Changing a minibinder against a pyocin immunity protein

The starting design is a 64-residue minibinder with three helices, set against a pyocin immunity protein from the Pseudomonadaceae. The structures and binding effects described here all come from computation, and none is a measurement.

Target sequence: MDAKTIERWIMNLGRPYETLVAEGVIPDQPLTELYKGRDWLTLKPGNGLELSFWAETKRFERLFITLLATVEGTTEYKGELPKPFAPVMSQSGVRATFGEPMESQGLTKLPLNTMVGGFDTYRLDPATHPNMKVSFQYTTTMQVKTLVFSLIDRGHD

Starting design: MSEEERRLREEYEEFIEFLKSSPHKNNEYLYREIVPQFPRLYSRLLKAGMYELAEELERAMRRF

The binder's first helix lies against the target's Leu110, Pro111 and Leu112. The following loop and second helix cross the target's strands, where binder Arg32 and Glu33 form salt bridges with target Glu50 and Lys145. The third helix and tail follow the target from Tyr35 to Trp40, held partly by backbone hydrogen bonds. Each mutant is made from, and compared with, the working design, meaning the best one so far. All changes are in the binder.

1. Glu28Trp/Tyr29Ala/Arg32Met. In the binder's loop, Glu28 pairs with target Arg62 and Arg154, while Tyr29 lies across target Phe119, Ser135, Gln137 and Val148. Arg32, in the second helix, pairs with target Glu50 and rests on target Phe64. Predicted affinity is essentially unchanged, and the starting sequence remains the working design. The tryptophan spreads over the target's Trp40, Arg62, Phe64, Val148 and Arg154, the alanine touches and makes a backbone hydrogen bond to target Gln137, and the methionine still covers target Phe64. New nonpolar contact may offset the lost salt bridges, though the individual effects cannot be separated here.

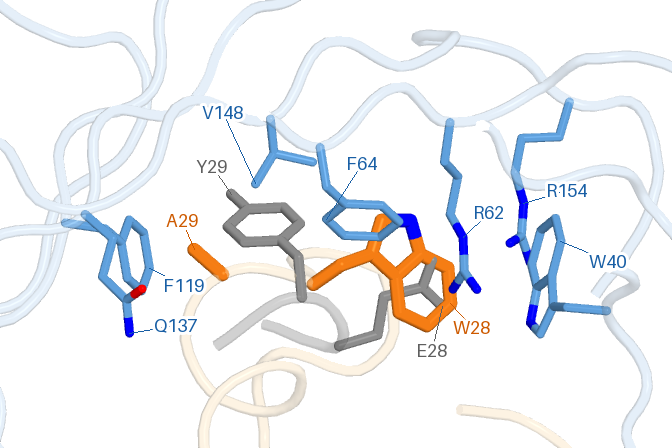
Glu28Trp and Tyr29Ala beside target Trp40, Arg62, Phe64, Phe119 and Gln137, with old side chains in gray, new ones in orange and target residues in blue. Here and below, any dashes link polar atoms that lie close in one sampled model; some don't hold up in repeat predictions, and the text doesn't count them.

2. Glu11Ala. Glu11, in the first helix, leans on the target's Leu112. The mutant is predicted to bind about as tightly as the working design and is not kept. Alanine only grazes the leucine, which suggests that the glutamate's contact contributes little.

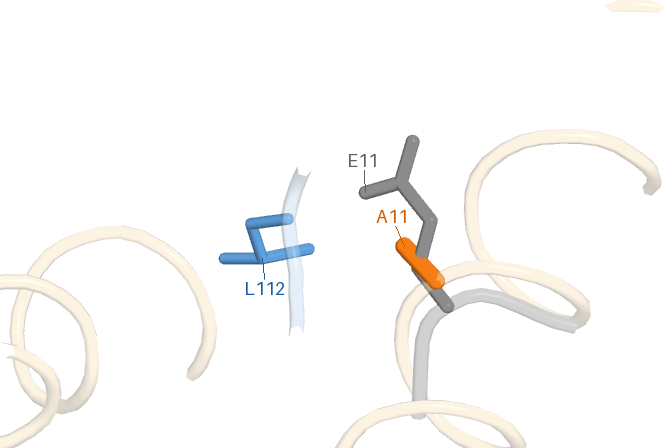
Glu11Ala next to target Leu112.

3. Arg62Trp. The binder's Arg62 ends the third helix, lying along target Gly37 and Arg38 and sharing a main-chain hydrogen bond with target Asp39. Predicted affinity decreases, so arginine stays. Tryptophan keeps all these contacts, and they do not explain the drop. A rigid, bulky ring may suit this polar loop less well than a flexible, positively charged chain. Farther off, binder Ile34 also loses touch with target Pro111.

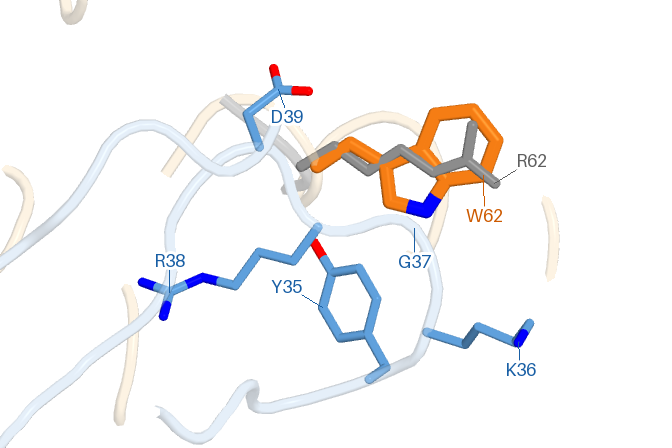
Arg62Trp alongside the target loop from Tyr35 to Asp39.

4. Tyr29Ala. This change, now made alone, removes the ring that covers target Phe119, Ser135, Gln137 and Val148. There is no appreciable shift in predicted affinity, and the working design stands. Alanine again touches target Gln137 and hydrogen-bonds to it through the backbone. The tyrosine's contacts also vary among mutants that leave it intact, so it probably sits loosely despite the area it covers.

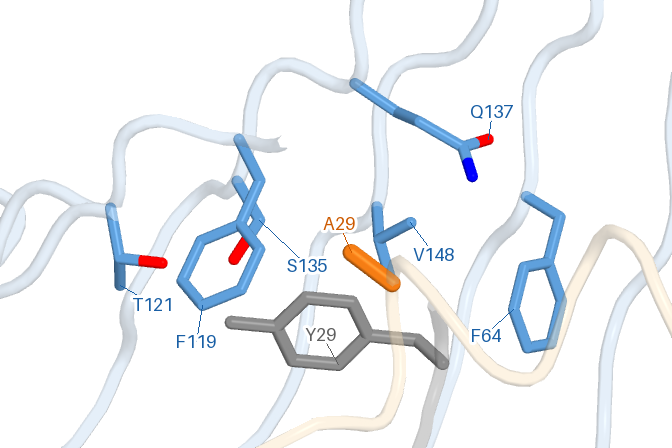
Tyr29Ala facing target Phe119, Ser135, Gln137 and Val148.

5. Arg63Asn. Arg63, in the binder's tail, makes a backbone hydrogen bond to target Trp40. Predicted binding holds level, and the change is not adopted. Asparagine makes the same bond, as one would expect if this position works mainly through its main chain.

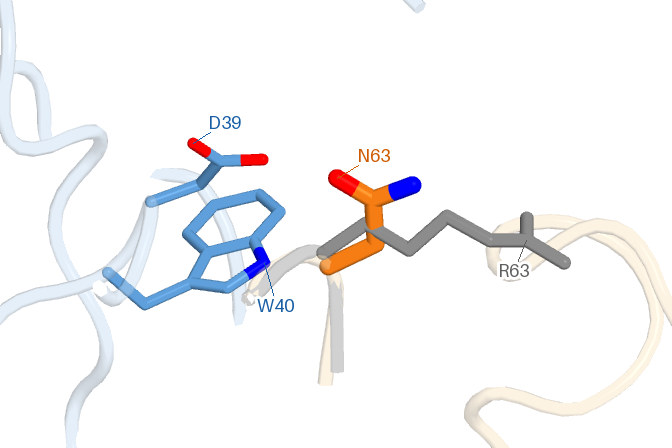
Arg63Asn near target Asp39 and Trp40.

6. Glu33Lys. From the second helix, Glu33 lies against target Leu110 and Val116 and forms a salt bridge with target Lys145. This mutant is predicted to bind more weakly and is set aside. Lysine still reaches both nonpolar residues, but the salt bridge is gone. The likely cost is the charge reversal, which puts a positive group near the target's own lysine.

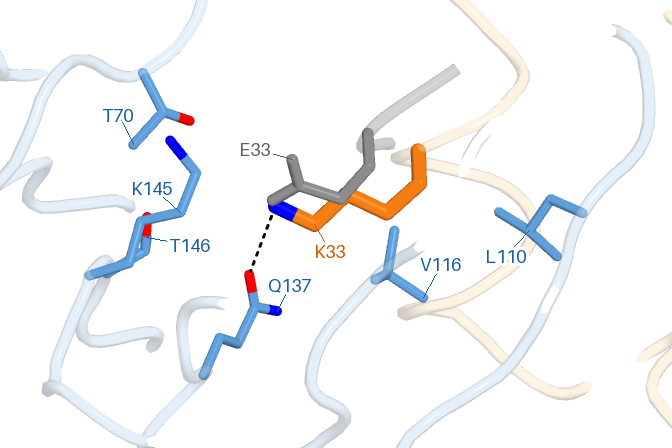
Glu33Lys among target Leu110, Val116 and Lys145.

7. Glu58Val. Glu58, on the third helix, touches the target's Lys36. Predicted affinity stays much as it was, so glutamate is retained. Valine hardly reaches the lysine. Although the original residues carry opposite charges, they form no salt bridge in the model, which may be why little is lost.

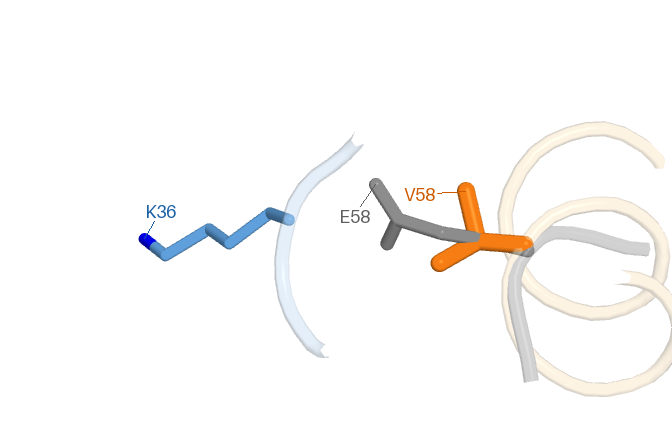
Glu58Val beside target Lys36.

8. Met61Lys. Met61, in the third helix, rests against target Tyr35 and hydrogen-bonds to it through the backbone. The predicted affinity decreases, and the mutant is dropped. Lysine preserves both interactions, so the local contacts offer no clear explanation. A positive charge may be unwelcome beside a target loop that already carries Lys36 and Arg38. The salt bridge from binder Glu28 to target Arg62 also disappears.

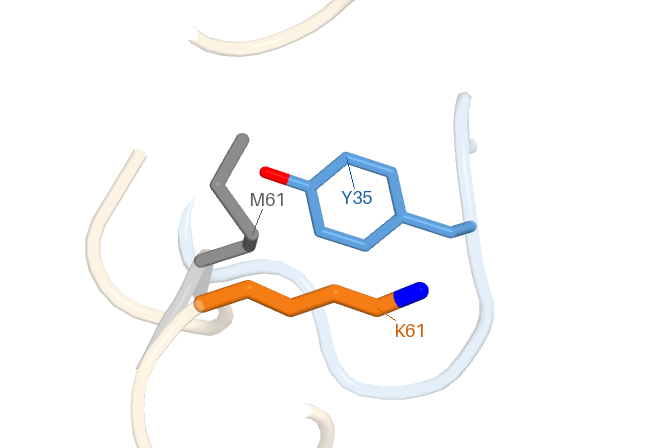
Met61Lys against target Tyr35.

9. Leu30Ala. Leu30, in the loop before the second helix, only brushes the target's Gln105, Thr108, Leu110, Val116, Phe119 and Gln137. Binding is predicted to be comparable, and the working design is unchanged. Alanine settles against target Leu110, while binder Tyr31 gains hydrogen bonds to target Arg38 and Glu50. The loop seems able to rearrange around a smaller side chain.

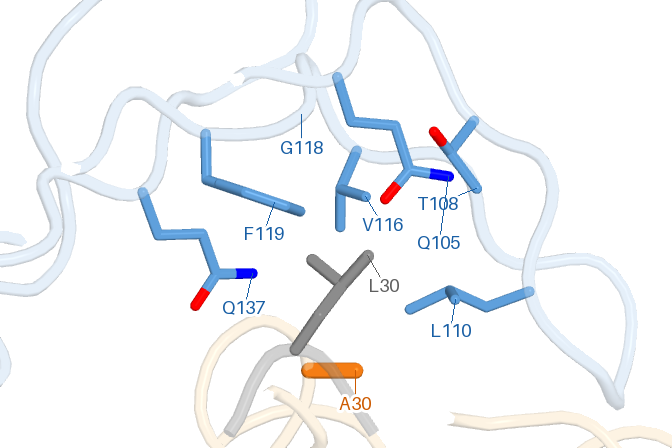
Leu30Ala near target Gln105, Thr108, Leu110, Val116, Phe119 and Gln137.

10. Arg62Lys. This exchanges the binder arginine that lies along target Gly37 and Arg38 and bonds through its main chain to target Asp39. Predicted affinity scarcely moves, and arginine remains. Lysine keeps the main-chain bond and touches target Gly37 and Asp39. Set beside the tryptophan mutant, this suggests that a long, flexible, basic side chain suits the position, with no special need for arginine.

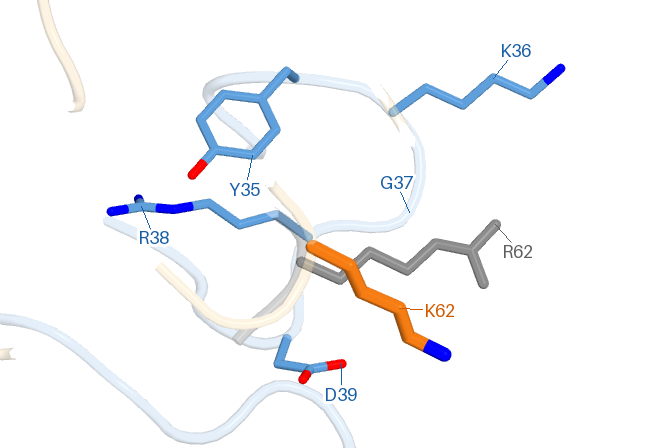
Arg62Lys with target Tyr35, Lys36, Gly37, Arg38 and Asp39.

11. Pro36Tyr. Pro36, within the second helix, touches target Val71. The mutant is predicted to bind more tightly and becomes the working design. Tyrosine reaches target Thr74 and hydrogen-bonds to target Lys44 and Glu50, while binder Glu33 picks up contact with target Val71. The gain plausibly comes from a ring with a polar tip filling space that proline cannot reach. Replacing proline also restores a backbone amide hydrogen, which may steady the helix.

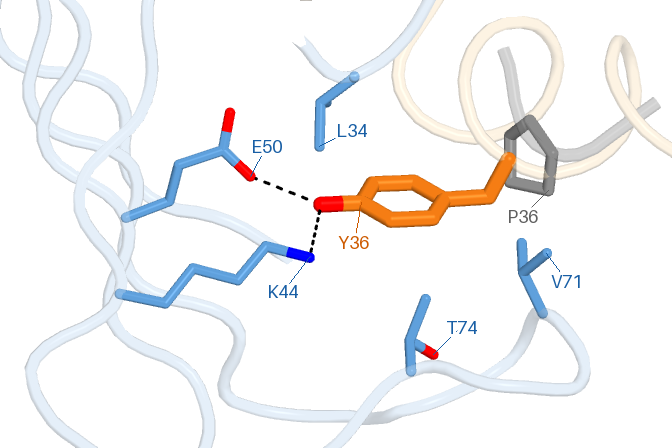
Pro36Tyr among target Leu34, Lys44, Glu50, Val71 and Thr74.

12. Glu33Ser/Arg63Thr/Phe64Tyr. Glu33 now contacts target Val71, Leu110 and Val116 as well as pairing with target Lys145. In the binder's tail, Arg63 makes a backbone hydrogen bond to target Trp40, and Phe64 does so to target Arg38 and Arg62. Predicted affinity decreases sharply, and none of these changes is kept. The tail's bonds survive, but serine gives up the nonpolar contacts and offers target Lys145 a hydrogen bond in place of the salt bridge. That makes position 33 the likeliest source of the loss, although the tail changes cannot be excluded.

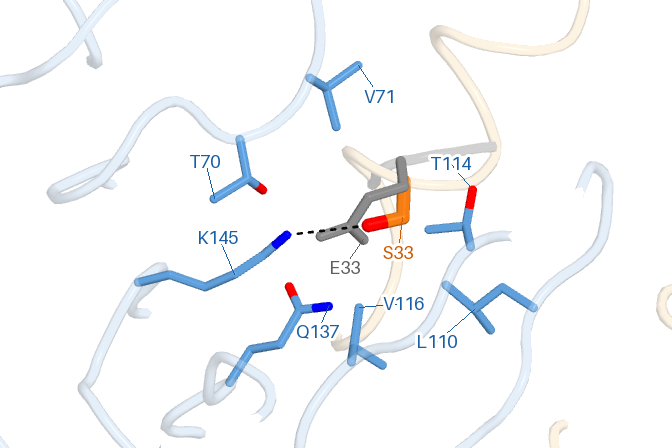
Glu33Ser with target Val71, Leu110, Val116 and Lys145.

13. His24Val/Glu33Ser/Arg62Gln. The binder's loop residue His24 touches target Asp157, and its Glu33 pairs with target Lys145 amid target Val71, Leu110 and Val116. Its Arg62 contacts target Asp39 and shares a main-chain bond with it. The combination is predicted to bind more weakly, leaving the working design as it is. Valine makes no lasting contact, serine only skims the nonpolar patch and misses the lysine, and glutamine keeps the main-chain bond while touching target Gly37. Both mutants carrying Ser33 lose predicted affinity, but neither isolates it, and removing the charge at binder position 62 could also contribute.

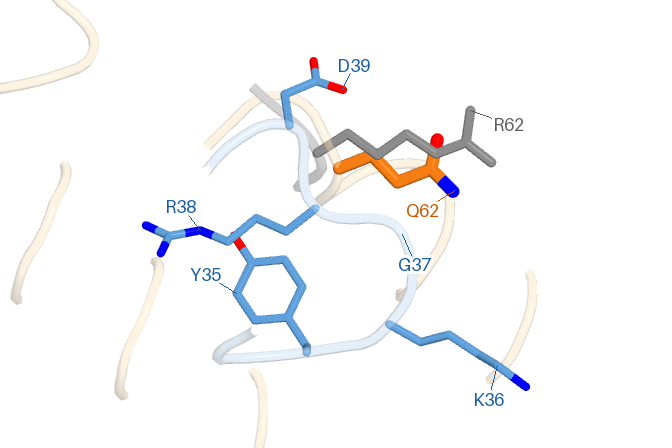
Arg62Gln by the target's Gly37, Arg38 and Asp39.

14. Lys25Gln/Gln37Leu/Met61His. The binder's loop residue Lys25 grazes target Lys133, its Gln37 in the second helix hydrogen-bonds to target Thr114, and its Met61 rests on target Tyr35 with a backbone hydrogen bond. Predicted affinity increases, and all three changes enter the working design. Gln25 makes only a glancing contact with target Asp157. Leu37 fits against target Leu112 and Thr114, and His61 keeps the methionine's interactions while adding a hydrogen bond to target Tyr35. Binder Glu58 and Arg62 now engage that tyrosine too. Better nonpolar cover at target Leu112 and a closer fit around target Tyr35 are both reasonable explanations, but no single change can take the credit.

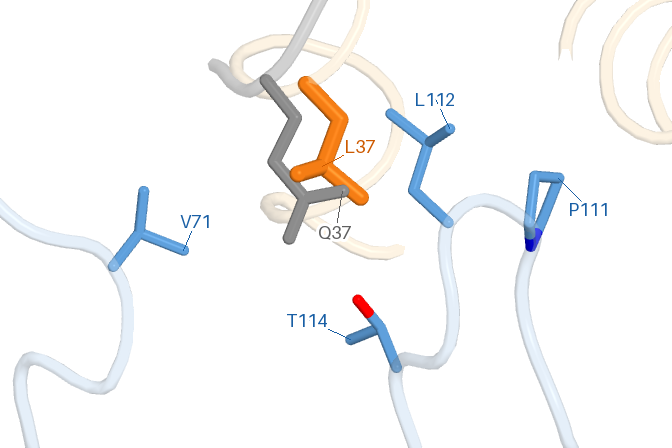
Gln37Leu near target Val71, Pro111, Leu112 and Thr114.

15. Arg32Ala. Arg32 pairs with target Glu50 and lies on target Phe64, though it also comes near the positive charge of target Arg38. With alanine the binder is predicted to bind more weakly, so arginine is kept. The short side chain touches only target Val71, and any relief of repulsion seems insufficient to cover the losses. Methionine here, in the first mutant, lost the salt bridge but still reached target Phe64 with no net predicted penalty. Length may therefore matter along with charge, though that mutant's other changes blur the comparison.

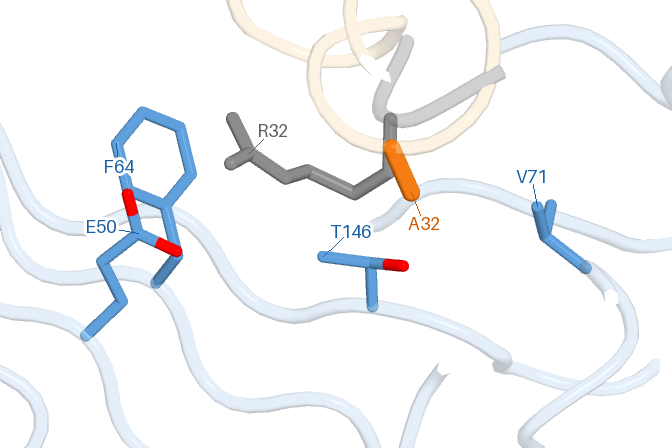
Arg32Ala with target Glu50, Phe64, Val71 and Thr146.

16. His24Lys. In the current working design, His24 has no persistent partner on the target. The change leaves predicted affinity roughly where it was and is not carried forward. Lysine just reaches target Arg154 and Asp157 without forming a salt bridge, consistent with a position at the fringe of the interface.

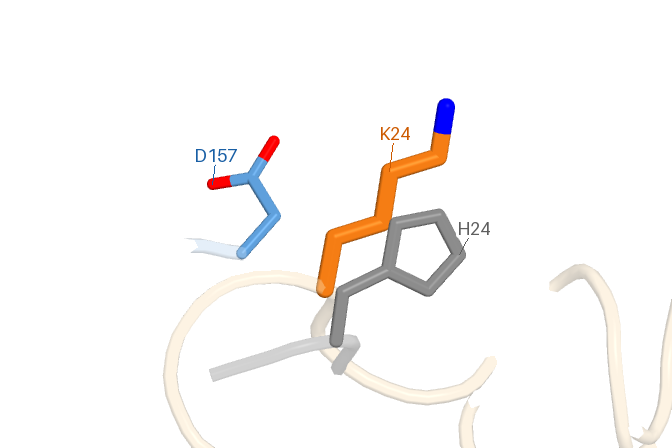
His24Lys near target Asp157.

The best design overall is mutant 14, which differs from the start by Lys25Gln/Pro36Tyr/Gln37Leu/Met61His. It is predicted to bind much more tightly than the starting design, and its interface is modelled with confidence.

Final design: MSEEERRLREEYEEFIEFLKSSPHQNNEYLYREIVYLFPRLYSRLLKAGMYELAEELERAHRRF

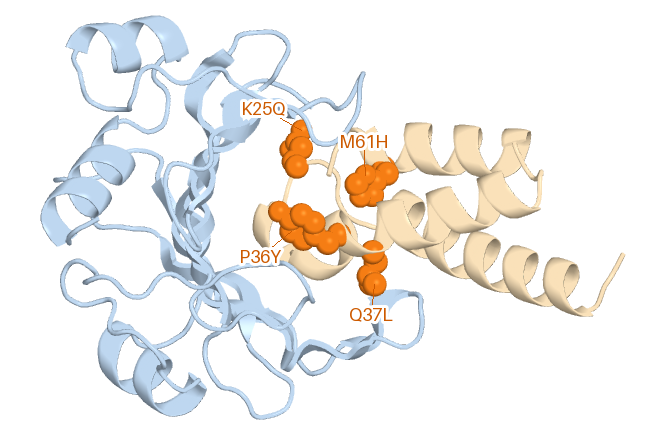
The final complex, with the target in pale blue, the binder in pale orange and side chains that differ from the start as orange spheres.

The predictions favor a binder whose second helix carries much of the interface. Position 33 does best as a glutamate, pairing with target Lys145 while lying against target Leu110 and Val116. Position 32 wants a long side chain that reaches target Phe64, with arginine also pairing with target Glu50. Tyrosine is preferred to proline at 36. In the final model it rests on target Val71 and Thr74 without its earlier hydrogen bonds, so its bulk or its effect on the helix may matter more than its hydroxyl.

On either side, the favored design covers the target's Leu110 to Leu112 with binder Phe15, Phe18, Ile34 and Leu37, and meets target Tyr35 with binder Phe38 and His61. Leu37 and His61 are supported only as a set with Gln25. Binder position 62 suits arginine or lysine, and the tail holds on through its backbone. Binder positions 11, 24, 29, 30, 58 and 63 tolerate the single changes tried, without predicted gain. The predictions argue against lysine at 33 or 61, alanine at 32, tryptophan at 62 and, less certainly, serine at 33.